Interviewer: The target is a DUF3795 domain-containing protein from Chloroflexota.

Target sequence: MDYVLDGYCGVYCGACPILLATKTGKLEEDQQCYGCKSEKPTGFCETCGIKACAINKEFEFCIQCNKLMACDLMLKFRSDTQYPYGQCVMKNMELIKEIGLPAWLEMQSKRWRCEKCGEPHSWYHETCSQCGQTVKDYKAEL

Starting nanobody, numbered sequentially: QVQLVESGGGLVQAGGSLRLSCAASGSTPFIFFMGWYRQAPGKQRELVAAINPFGQPKYADSVKGRFTLSRDNAKNTVYLQMNSLKPEDTAVYYCNVFSGENYWGQGTQVTVSS

Predicted complex (target, then binder):
Amino acid sequence: MDYVLDGYCGVYCGACPILLATKTGKLEEDQQCYGCKSEKPTGFCETCGIKACAINKEFEFCIQCNKLMACDLMLKFRSDTQYPYGQCVMKNMELIKEIGLPAWLEMQSKRWRCEKCGEPHSWYHETCSQCGQTVKDYKAEL
Amino acid sequence: QVQLVESGGGLVQAGGSLRLSCAASGSTPFIFFMGWYRQAPGKQRELVAAINPFGQPKYADSVKGRFTLSRDNAKNTVYLQMNSLKPEDTAVYYCNVFSGENYWGQGTQVTVSS
């Protein structure tokens, strides 16, 4: 099963807590996620309106939509205080447009690793789970 | 460290109701999944109901229409209202919270007598 690390909404799935936990092999099968665009996204993606809209319009990213700045779904996603990483997705998509997806994915894979030990960490980690070093969470990307 | 405290299990006659609750305490960062699994003797643990990151519940087919999952975010508590209980609902029910890691409750026994 291959991981796919970019999402339609500009999420980097490689630092998603769910995807990182999937790699440990310790999640229940129905909890696992190999990425939004993968063959096995989380089963809860059945109700994701952003994904459904992008697929229907045949977009790879929501930034291709000329109505993005007034999109209610994206506005709700980007303002959700329970899952604040959504605040980063516009900047992510602007950078993907500027440098291309392969270069962006390479940048992201390095950005979300502990600088001391190289262990991957999620958007929300403030300390490395392996060595305890302080890491930069999503707030540093704002 | 997240600790889960389950309550509300017990013995009930078929057709009856129970309400399970699960309170998460300790260091409770962003919660991505909350829900309930159950395990009957000799069977694998199975999903009963869970709330997704968008706040929408998902239910196993065997409990749809009978069970209702609700969440109180201010209290980090999830509730499972179980109505029209059947003997096949007999199991140990485990609260599950995913918040970077999976956390599991100790389990609460639900026994439905015919």
């Amino acid at each position: 099963m291959d991981y796919v690390l970019d999402g339609y909404c500009g999420v980097y799935c490689g630092a998603c807590p769910i995807l990182l936990a999937t790699k440990t092999g310790k999640l229940e099968e129905d909890q696992q996620c190999y990425g939004c665009k993968s063959e096995k996204p989380t089963g809860f993606c059945e109700t994701c309106g952003i994904k459904a809209c992008a697929i229907n319009k045949e977009f790879e990213f929501c930034i291709q939509c000329n109505k993005l700045m007034a999109c209610d779904l994206m506005l709700k996603f980007r303002s959700d205080t329970q899952y604040p990483y959504g605040q980063c997705v516009m900047k992510n998509m602007e950078l993907i447009k500027e440098i291309g997806l392969p270069a962006w994915l390479e940048m992201q894979s390095k950005r979300w690793r502990c600088e001391k030990c190289g262990e991957p960490h999620s958007w929300y980690h403030e300390t490395c789970s392996q060595c305890g070093q302080t890491v930069k969470d999503y707030k540093a990307e704002l | 460290q997240v600790q889960l405290v389950e309550s509300g299990g017990g013995l009930v006659q078929a057709g009856g109701s129970l309400r399970l609750s699960c309170a998460a305490s300790g260091s409770t960062p962003f919660i991505f999944f909350m829900g309930w699994y159950r395990q009957a003797p000799g069977k694998q643990r199975e999903l009963v109901a869970a709330i997704n990151p968008f706040g929408q519940p998902k239910y196993a087919d065997s409990v749809k229409g009978r069970f209702t999952l609700s969440r109180d975010n201010a209290k980090n508590t999830v509730y499972l209202q179980m109505n029209s209980l059947k003997p096949e609902d007999t199991a140990v029910y485990y609260c599950n919270v995913f918040s970077g890691e999976n956390y599991w409750g100790q389990g609460t026994q639900v026994t439905v007598s015919s």

Structures and binding effects here are model predictions, so experiments might show otherwise.

If we introduce N102D in the binder's CDR3, should we expect improvement?

Designer: No, expect a steep decline. Binder Asn102 hydrogen-bonds to target Gln31, and with aspartate the model cannot place the binder reliably. Aspartate cannot donate that kind of bond and adds negative charge near target Glu28, either of which might explain the loss.

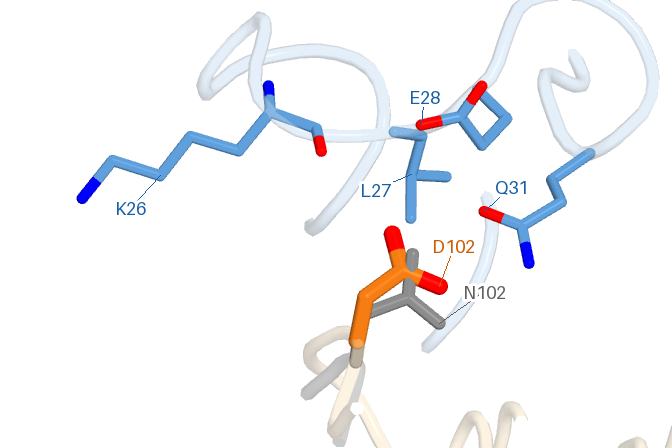
N102D laid onto the earlier pose near target Lys26, Glu28 and Gln31, with the old side chain gray, the new orange and target residues blue. Here and below, any dashes link polar atoms that lie close in one sampled model; some don't hold up in repeat predictions, and the text doesn't count them.

Interviewer: Any binding penalty from F33Q with K58Y?

Designer: Yes, a large predicted penalty. Phe33 in CDR1 rests against target Ile18, Gln31 and Phe44, while Lys58 in CDR2 only grazes target Phe44 and Glu46. No dependable pose emerges. Polar glutamine may suit that largely hydrophobic patch poorly, but either edit could be responsible.

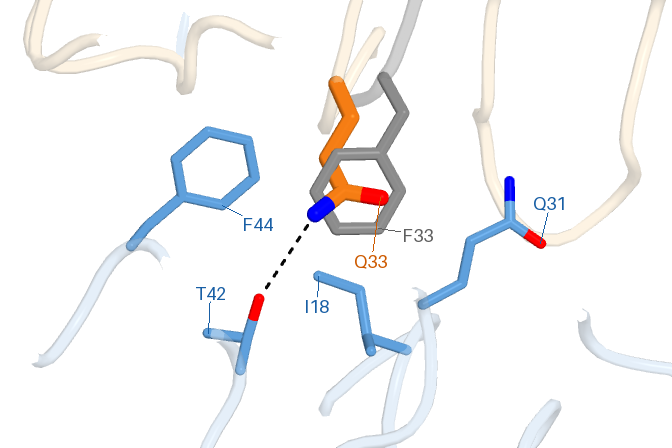
F33Q beside target Ile18, Gln31 and Phe44.

Interviewer: How would you categorise F32W with N96H?

Designer: Strongly affinity-reducing, by prediction. Binder Phe32 sits among target Pro17, Ile18, Tyr83 and Tyr124, and Asn96 in CDR3 hydrogen-bonds to target Gln31. Both replacements are bulkier and might crowd these sites, though the variant's placement is too uncertain to tell.

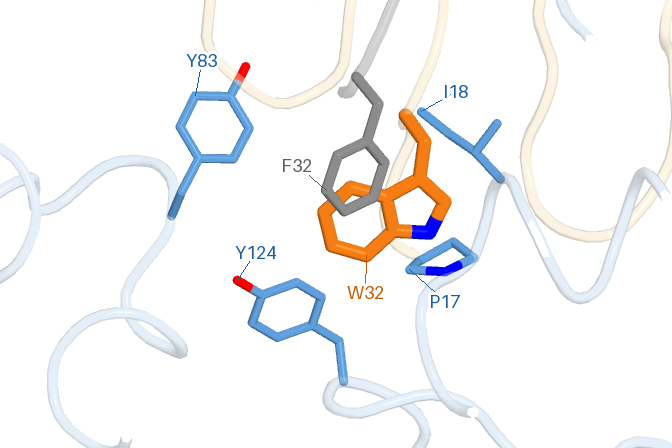
F32W among target Pro17, Ile18, Tyr83 and Tyr124.

Interviewer: Would a variant with I31Q and Q56M outcompete the working design?

Designer: No, it is predicted to lose. Binder Ile31 makes a backbone hydrogen bond to target Tyr83, and binder Gln56 touches and hydrogen-bonds to target Thr47. Methionine gives up that polar amide, but without a trustworthy pose the cause stays open.

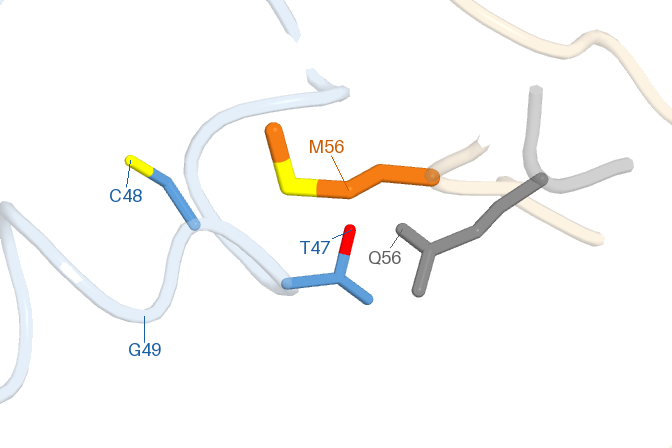
Q56M near target Thr47 and Cys48.

Interviewer: If the working design acquires F33Y and N102G, which way does binding move?

Designer: Sharply downward, the model suggests, with no settled pose. Tyrosine adds a hydroxyl to the ring lying against target Ile18 and Phe44, and glycine removes the side chain that bonds to target Gln31. Either could be costly.

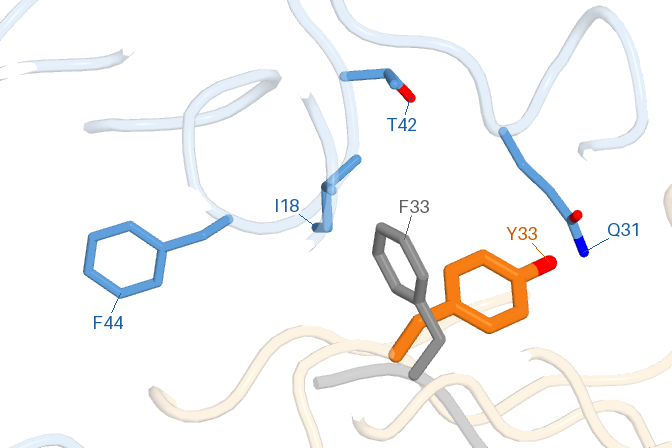
F33Y beside target Ile18, Gln31 and Phe44.

Interviewer: Should we expect F33P alone to improve the binder?

Designer: No, expect a large decline, with the binding arrangement unresolved. Proline removes the ring that covers target Ile18, Gln31 and Phe44. It also constrains the backbone, so the damage may involve the binder's fold as well.

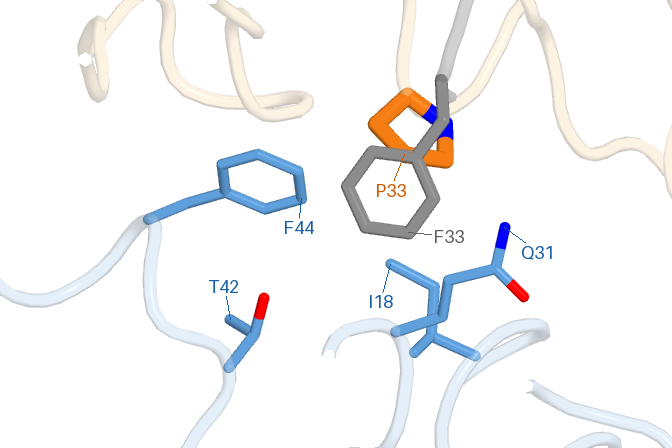
F33P beside target Ile18, Thr42 and Phe44.

Interviewer: Any penalty from combining F33N, F54W and N96H?

Designer: Yes, a heavy computed penalty, and no credible pose. The edits alter both the packing at binder position 33 and the side chain at 96 that bonds to target Gln31. Phe54 in CDR2 has no consistent target contact to lose.

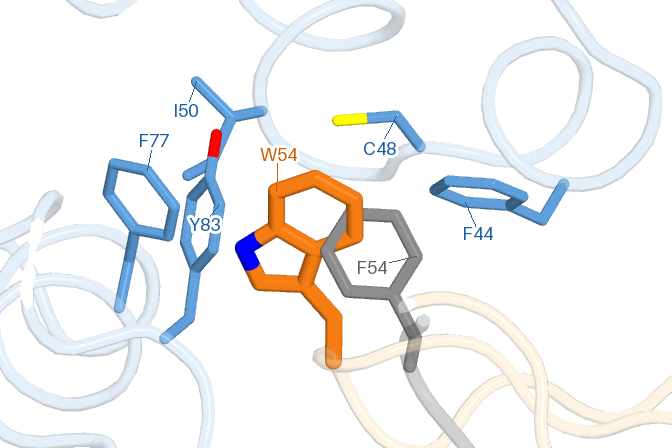
F54W near target Phe44, Phe77 and Tyr83.

Interviewer: Which category fits F33N by itself?

Designer: Affinity-reducing in the prediction, again without a reliable pose. A small polar amide probably covers target Ile18 and Phe44 poorly. The decline is milder than in the previous trial, suggesting that F54W, N96H or both add harm there.

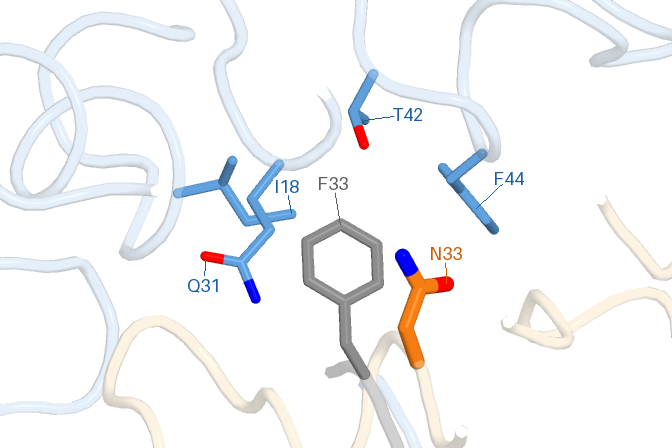
F33N beside target Ile18, Gln31 and Phe44.

Interviewer: Would F30Y with Q56N outcompete the working design?

Designer: Yes, it is predicted to win, and it becomes the working design. Binder Phe30 touches target Gln82, Pro84 and Tyr124, whereas Tyr30 keeps only Tyr124. The shorter Asn56 still leans on target Thr47 but loses the hydrogen bond. These contacts do not explain the gain.

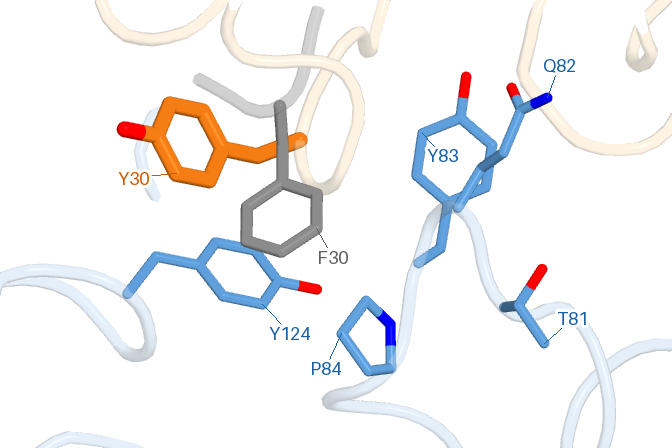
F30Y near target Gln82, Pro84 and Tyr124.

Interviewer: Which direction does binding move with P29R in CDR1?

Designer: Strongly upward, by prediction, so this edit is kept too. Binder Pro29 only brushes target Gln82, and Arg29 finds no lasting partner. Nearby, binder Phe32 picks up target Phe44 as Phe33 and Asn52 leave it, and Phe33 gains target Thr42 and Gly43. Removing proline may let the loop settle differently.

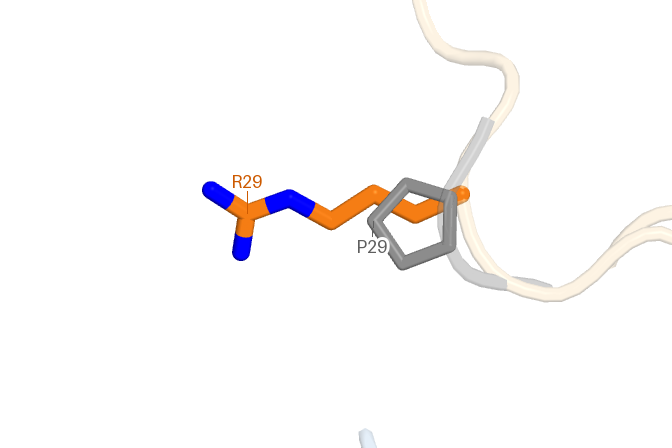
P29R with the old binder laid onto the new pose, and no target residue close enough to draw.

Interviewer: Should we expect improvement from F33Y, N52T and K58H?

Designer: No, expect a large decline. Binder Tyr33 loses the packing Phe33 has on target Ile18, Gln31, Thr42 and Gly43. Binder Asn52 hydrogen-bonds to target Thr47 and the Gly43 backbone, but Thr52 merely touches target Phe44. Binder Lys58 bonds to the target's Asp30 backbone and forms a salt bridge with Glu46, while His58 manages only a hydrogen bond to Glu46. Any of these losses could matter.

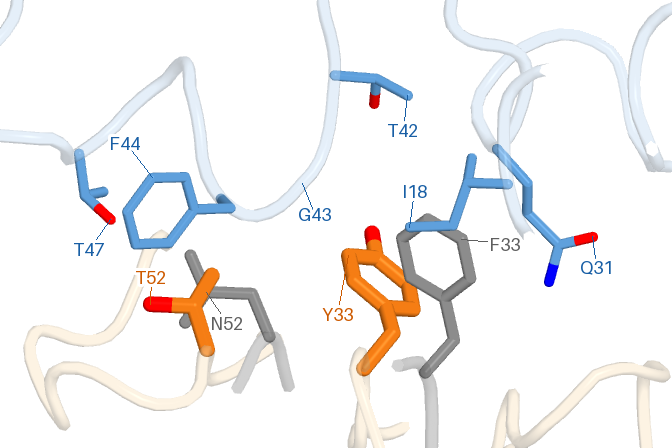
F33Y and N52T near target Ile18, Gly43, Phe44 and Thr47.

Interviewer: Any penalty from P53E in CDR2?

Designer: None predicted, and no bonus either, so the working design stands. Binder Pro53 contacts target Gly43, Phe44 and Tyr83, and Glu53 retains only Tyr83. Other contacts reshuffle, perhaps compensating: binder Phe33 regains target Phe44, and framework Tyr37 gains a hydrogen bond to target Gln31.

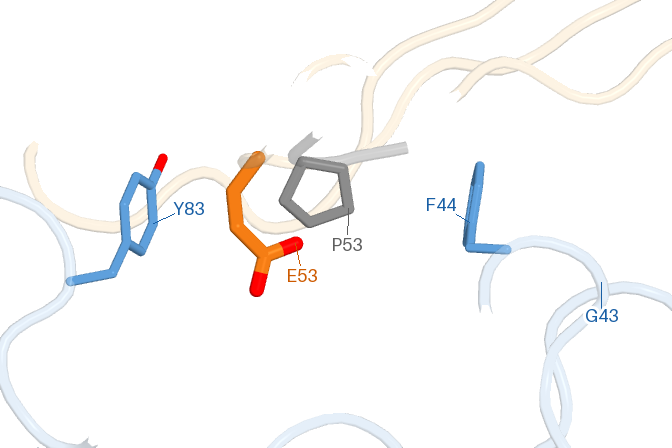
P53E near target Gly43, Phe44 and Tyr83.

Interviewer: How would you categorise Y30F with F98Y?

Designer: Markedly affinity-reducing, as modelled. In the working design, Tyr30 reaches target Gln82, Pro84 and Tyr124, and reverting to phenylalanine drops Gln82. In CDR3, Phe98 lies on target Pro17, Ile18, Ala21 and Leu27, and Tyr98 drops Pro17. Binder Tyr37 also loses its hydrogen bond to target Asp30. A hydroxyl may be unwelcome on the nonpolar patch under position 98, but the edits are not separated.

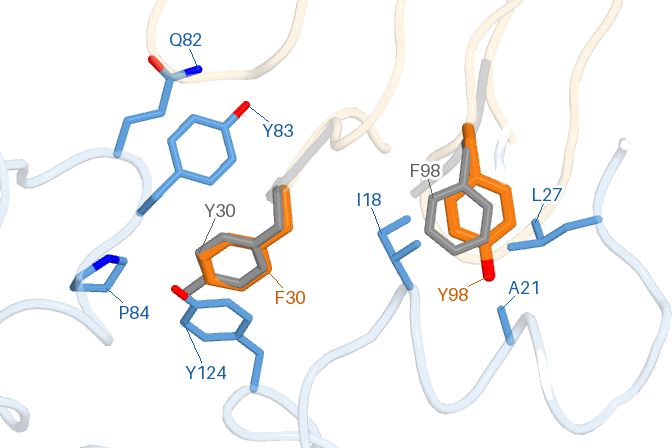
F98Y near target Ile18, Ala21 and Leu27, and Y30F near target Gln82, Pro84 and Tyr124.

Interviewer: Would a variant carrying I31L, F33Q and F98V outcompete the working design?

Designer: No, it is predicted to lose badly. Binder Leu31 lacks the backbone bond to target Tyr83, Gln33 keeps only target Ile18, and the smaller Val98 holds just Ile18 and Leu27. The binder shifts, and new backbone bonds from its Gly100 to target Pro17 and Ala21 apparently cannot offset the losses.

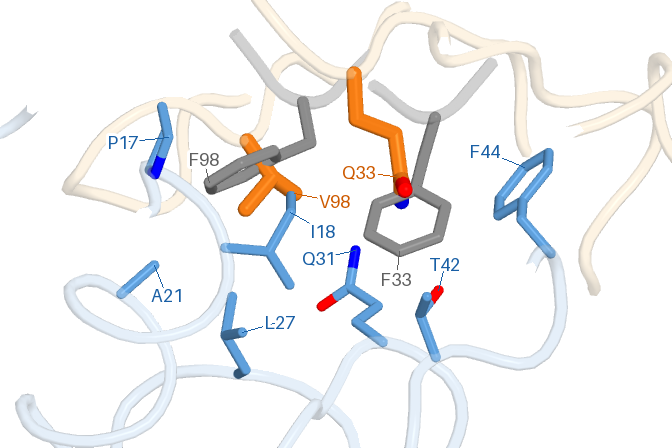
F98V and F33Q near target Pro17, Ile18, Leu27 and Gln31.

Interviewer: Where does binding go with N52R?

Designer: Downward, in the prediction. Binder Arg52 touches target Gly43 and forms a salt bridge with Glu46, but gives up Asn52's hydrogen bonds to Thr47 and the Gly43 backbone. Binder Phe32 also leaves target Phe44. The compact amide seems to fit better than a long, charged side chain.

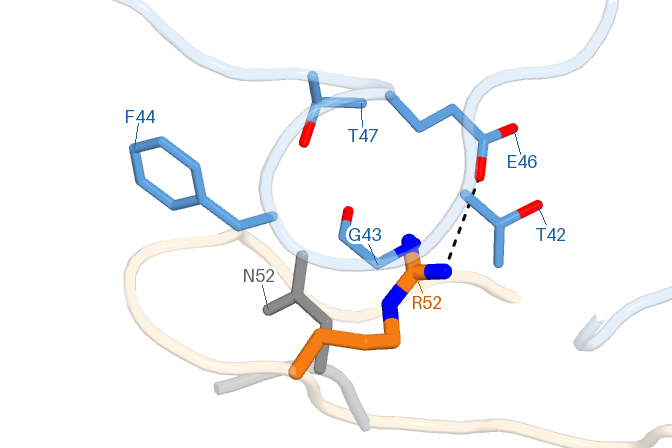
N52R near target Gly43, Glu46 and Thr47.

Interviewer: Should we expect F33I, P53L and P57I to improve the binder?

Designer: Yes, improvement is expected, and all three join the working design. Binder Ile33 keeps target Ile18 and Gln31, losing Thr42 and Gly43. Leu53 trades target Gly43 and Phe44 for Pro17 and Ile18 while retaining Tyr83. Ile57 makes a backbone hydrogen bond to target Thr47, where Pro57 has no stable contact. The pose shifts: binder Phe32 leaves target Ile18, Phe44 and Tyr83, while binder Ala50 and Asn52 take up Phe44. The hydrophobic coverage seems to be redistributed, with no single edit clearly responsible.

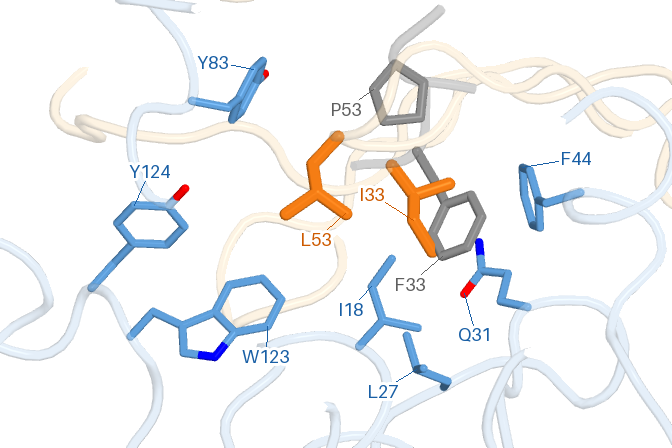
F33I and P53L near target Ile18, Gln31, Phe44 and Tyr83.

Interviewer: Any penalty from A50Y with N56V in CDR2?

Designer: Yes, a predicted penalty, so neither is kept. Binder Ala50 rests on target Phe44, whereas Tyr50 reaches target Asp30 and Gln31 and bonds to the Asp30 backbone. Binder Lys58 loses its own bond to that backbone and its Phe44 contact, perhaps displaced by the ring. At binder position 56, valine keeps target Phe44 but swaps Cys48 for Thr47.

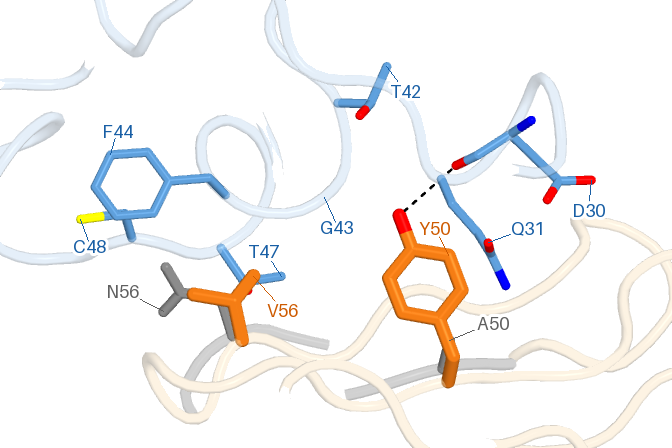
N56V and A50Y near target Asp30, Gln31, Phe44 and Thr47.

Interviewer: Which design comes out best overall?

Designer: The one carrying P29R, F30Y, F33I, P53L, Q56N and P57I. It has a confidently modelled interface and is predicted to bind far better than the start.

Its sequence is: QVQLVESGGGLVQAGGSLRLSCAASGSTRYIFIMGWYRQAPGKQRELVAAINLFGNIKYADSVKGRFTLSRDNAKNTVYLQMNSLKPEDTAVYYCNVFSGENYWGQGTQVTVSS

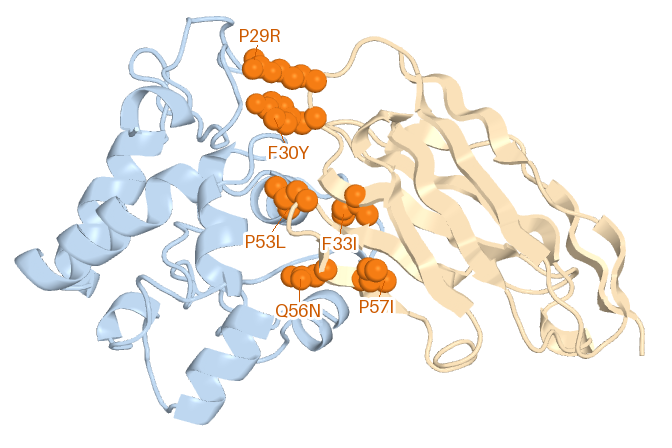
The whole final complex, with the target pale blue, the binder pale orange and side chains that differ from the start as orange spheres.

Interviewer: What does this target want from a binder?

Designer: The predictions favor hydrophobic coverage of target Pro17, Ile18, Ala21, Leu27, Tyr83 and Tyr124, supplied here by binder Tyr30, Phe32, Ile33, Leu53 and Phe98. Position 33 seems to need a sizeable nonpolar side chain, though not necessarily a ring. Compact residues at binder positions 50, 52 and 56 sit against target Phe44.

Polar contacts frame that core. Binder Asn96 bonds to target Gln31 and Asn102 to the target's Lys26 backbone, while the backbones of Ile31 and Ile57 bond to target Tyr83 and Thr47. Binder Tyr37 and Lys58 engage target Asp30. Binder Arg45, Lys64 and Arg29 pair with target Glu28, Glu126's counterpart Glu46, and Glu126 itself, respectively, although the Arg29 bridge is absent when that edit first helps.

The predictions argue against proline or asparagine at binder position 33, arginine at 52 and aspartate at 102. Glutamine or tyrosine at 33, histidine at 96 and replacements for Phe98 also fare poorly, but appear only alongside other edits, so those warnings are less certain.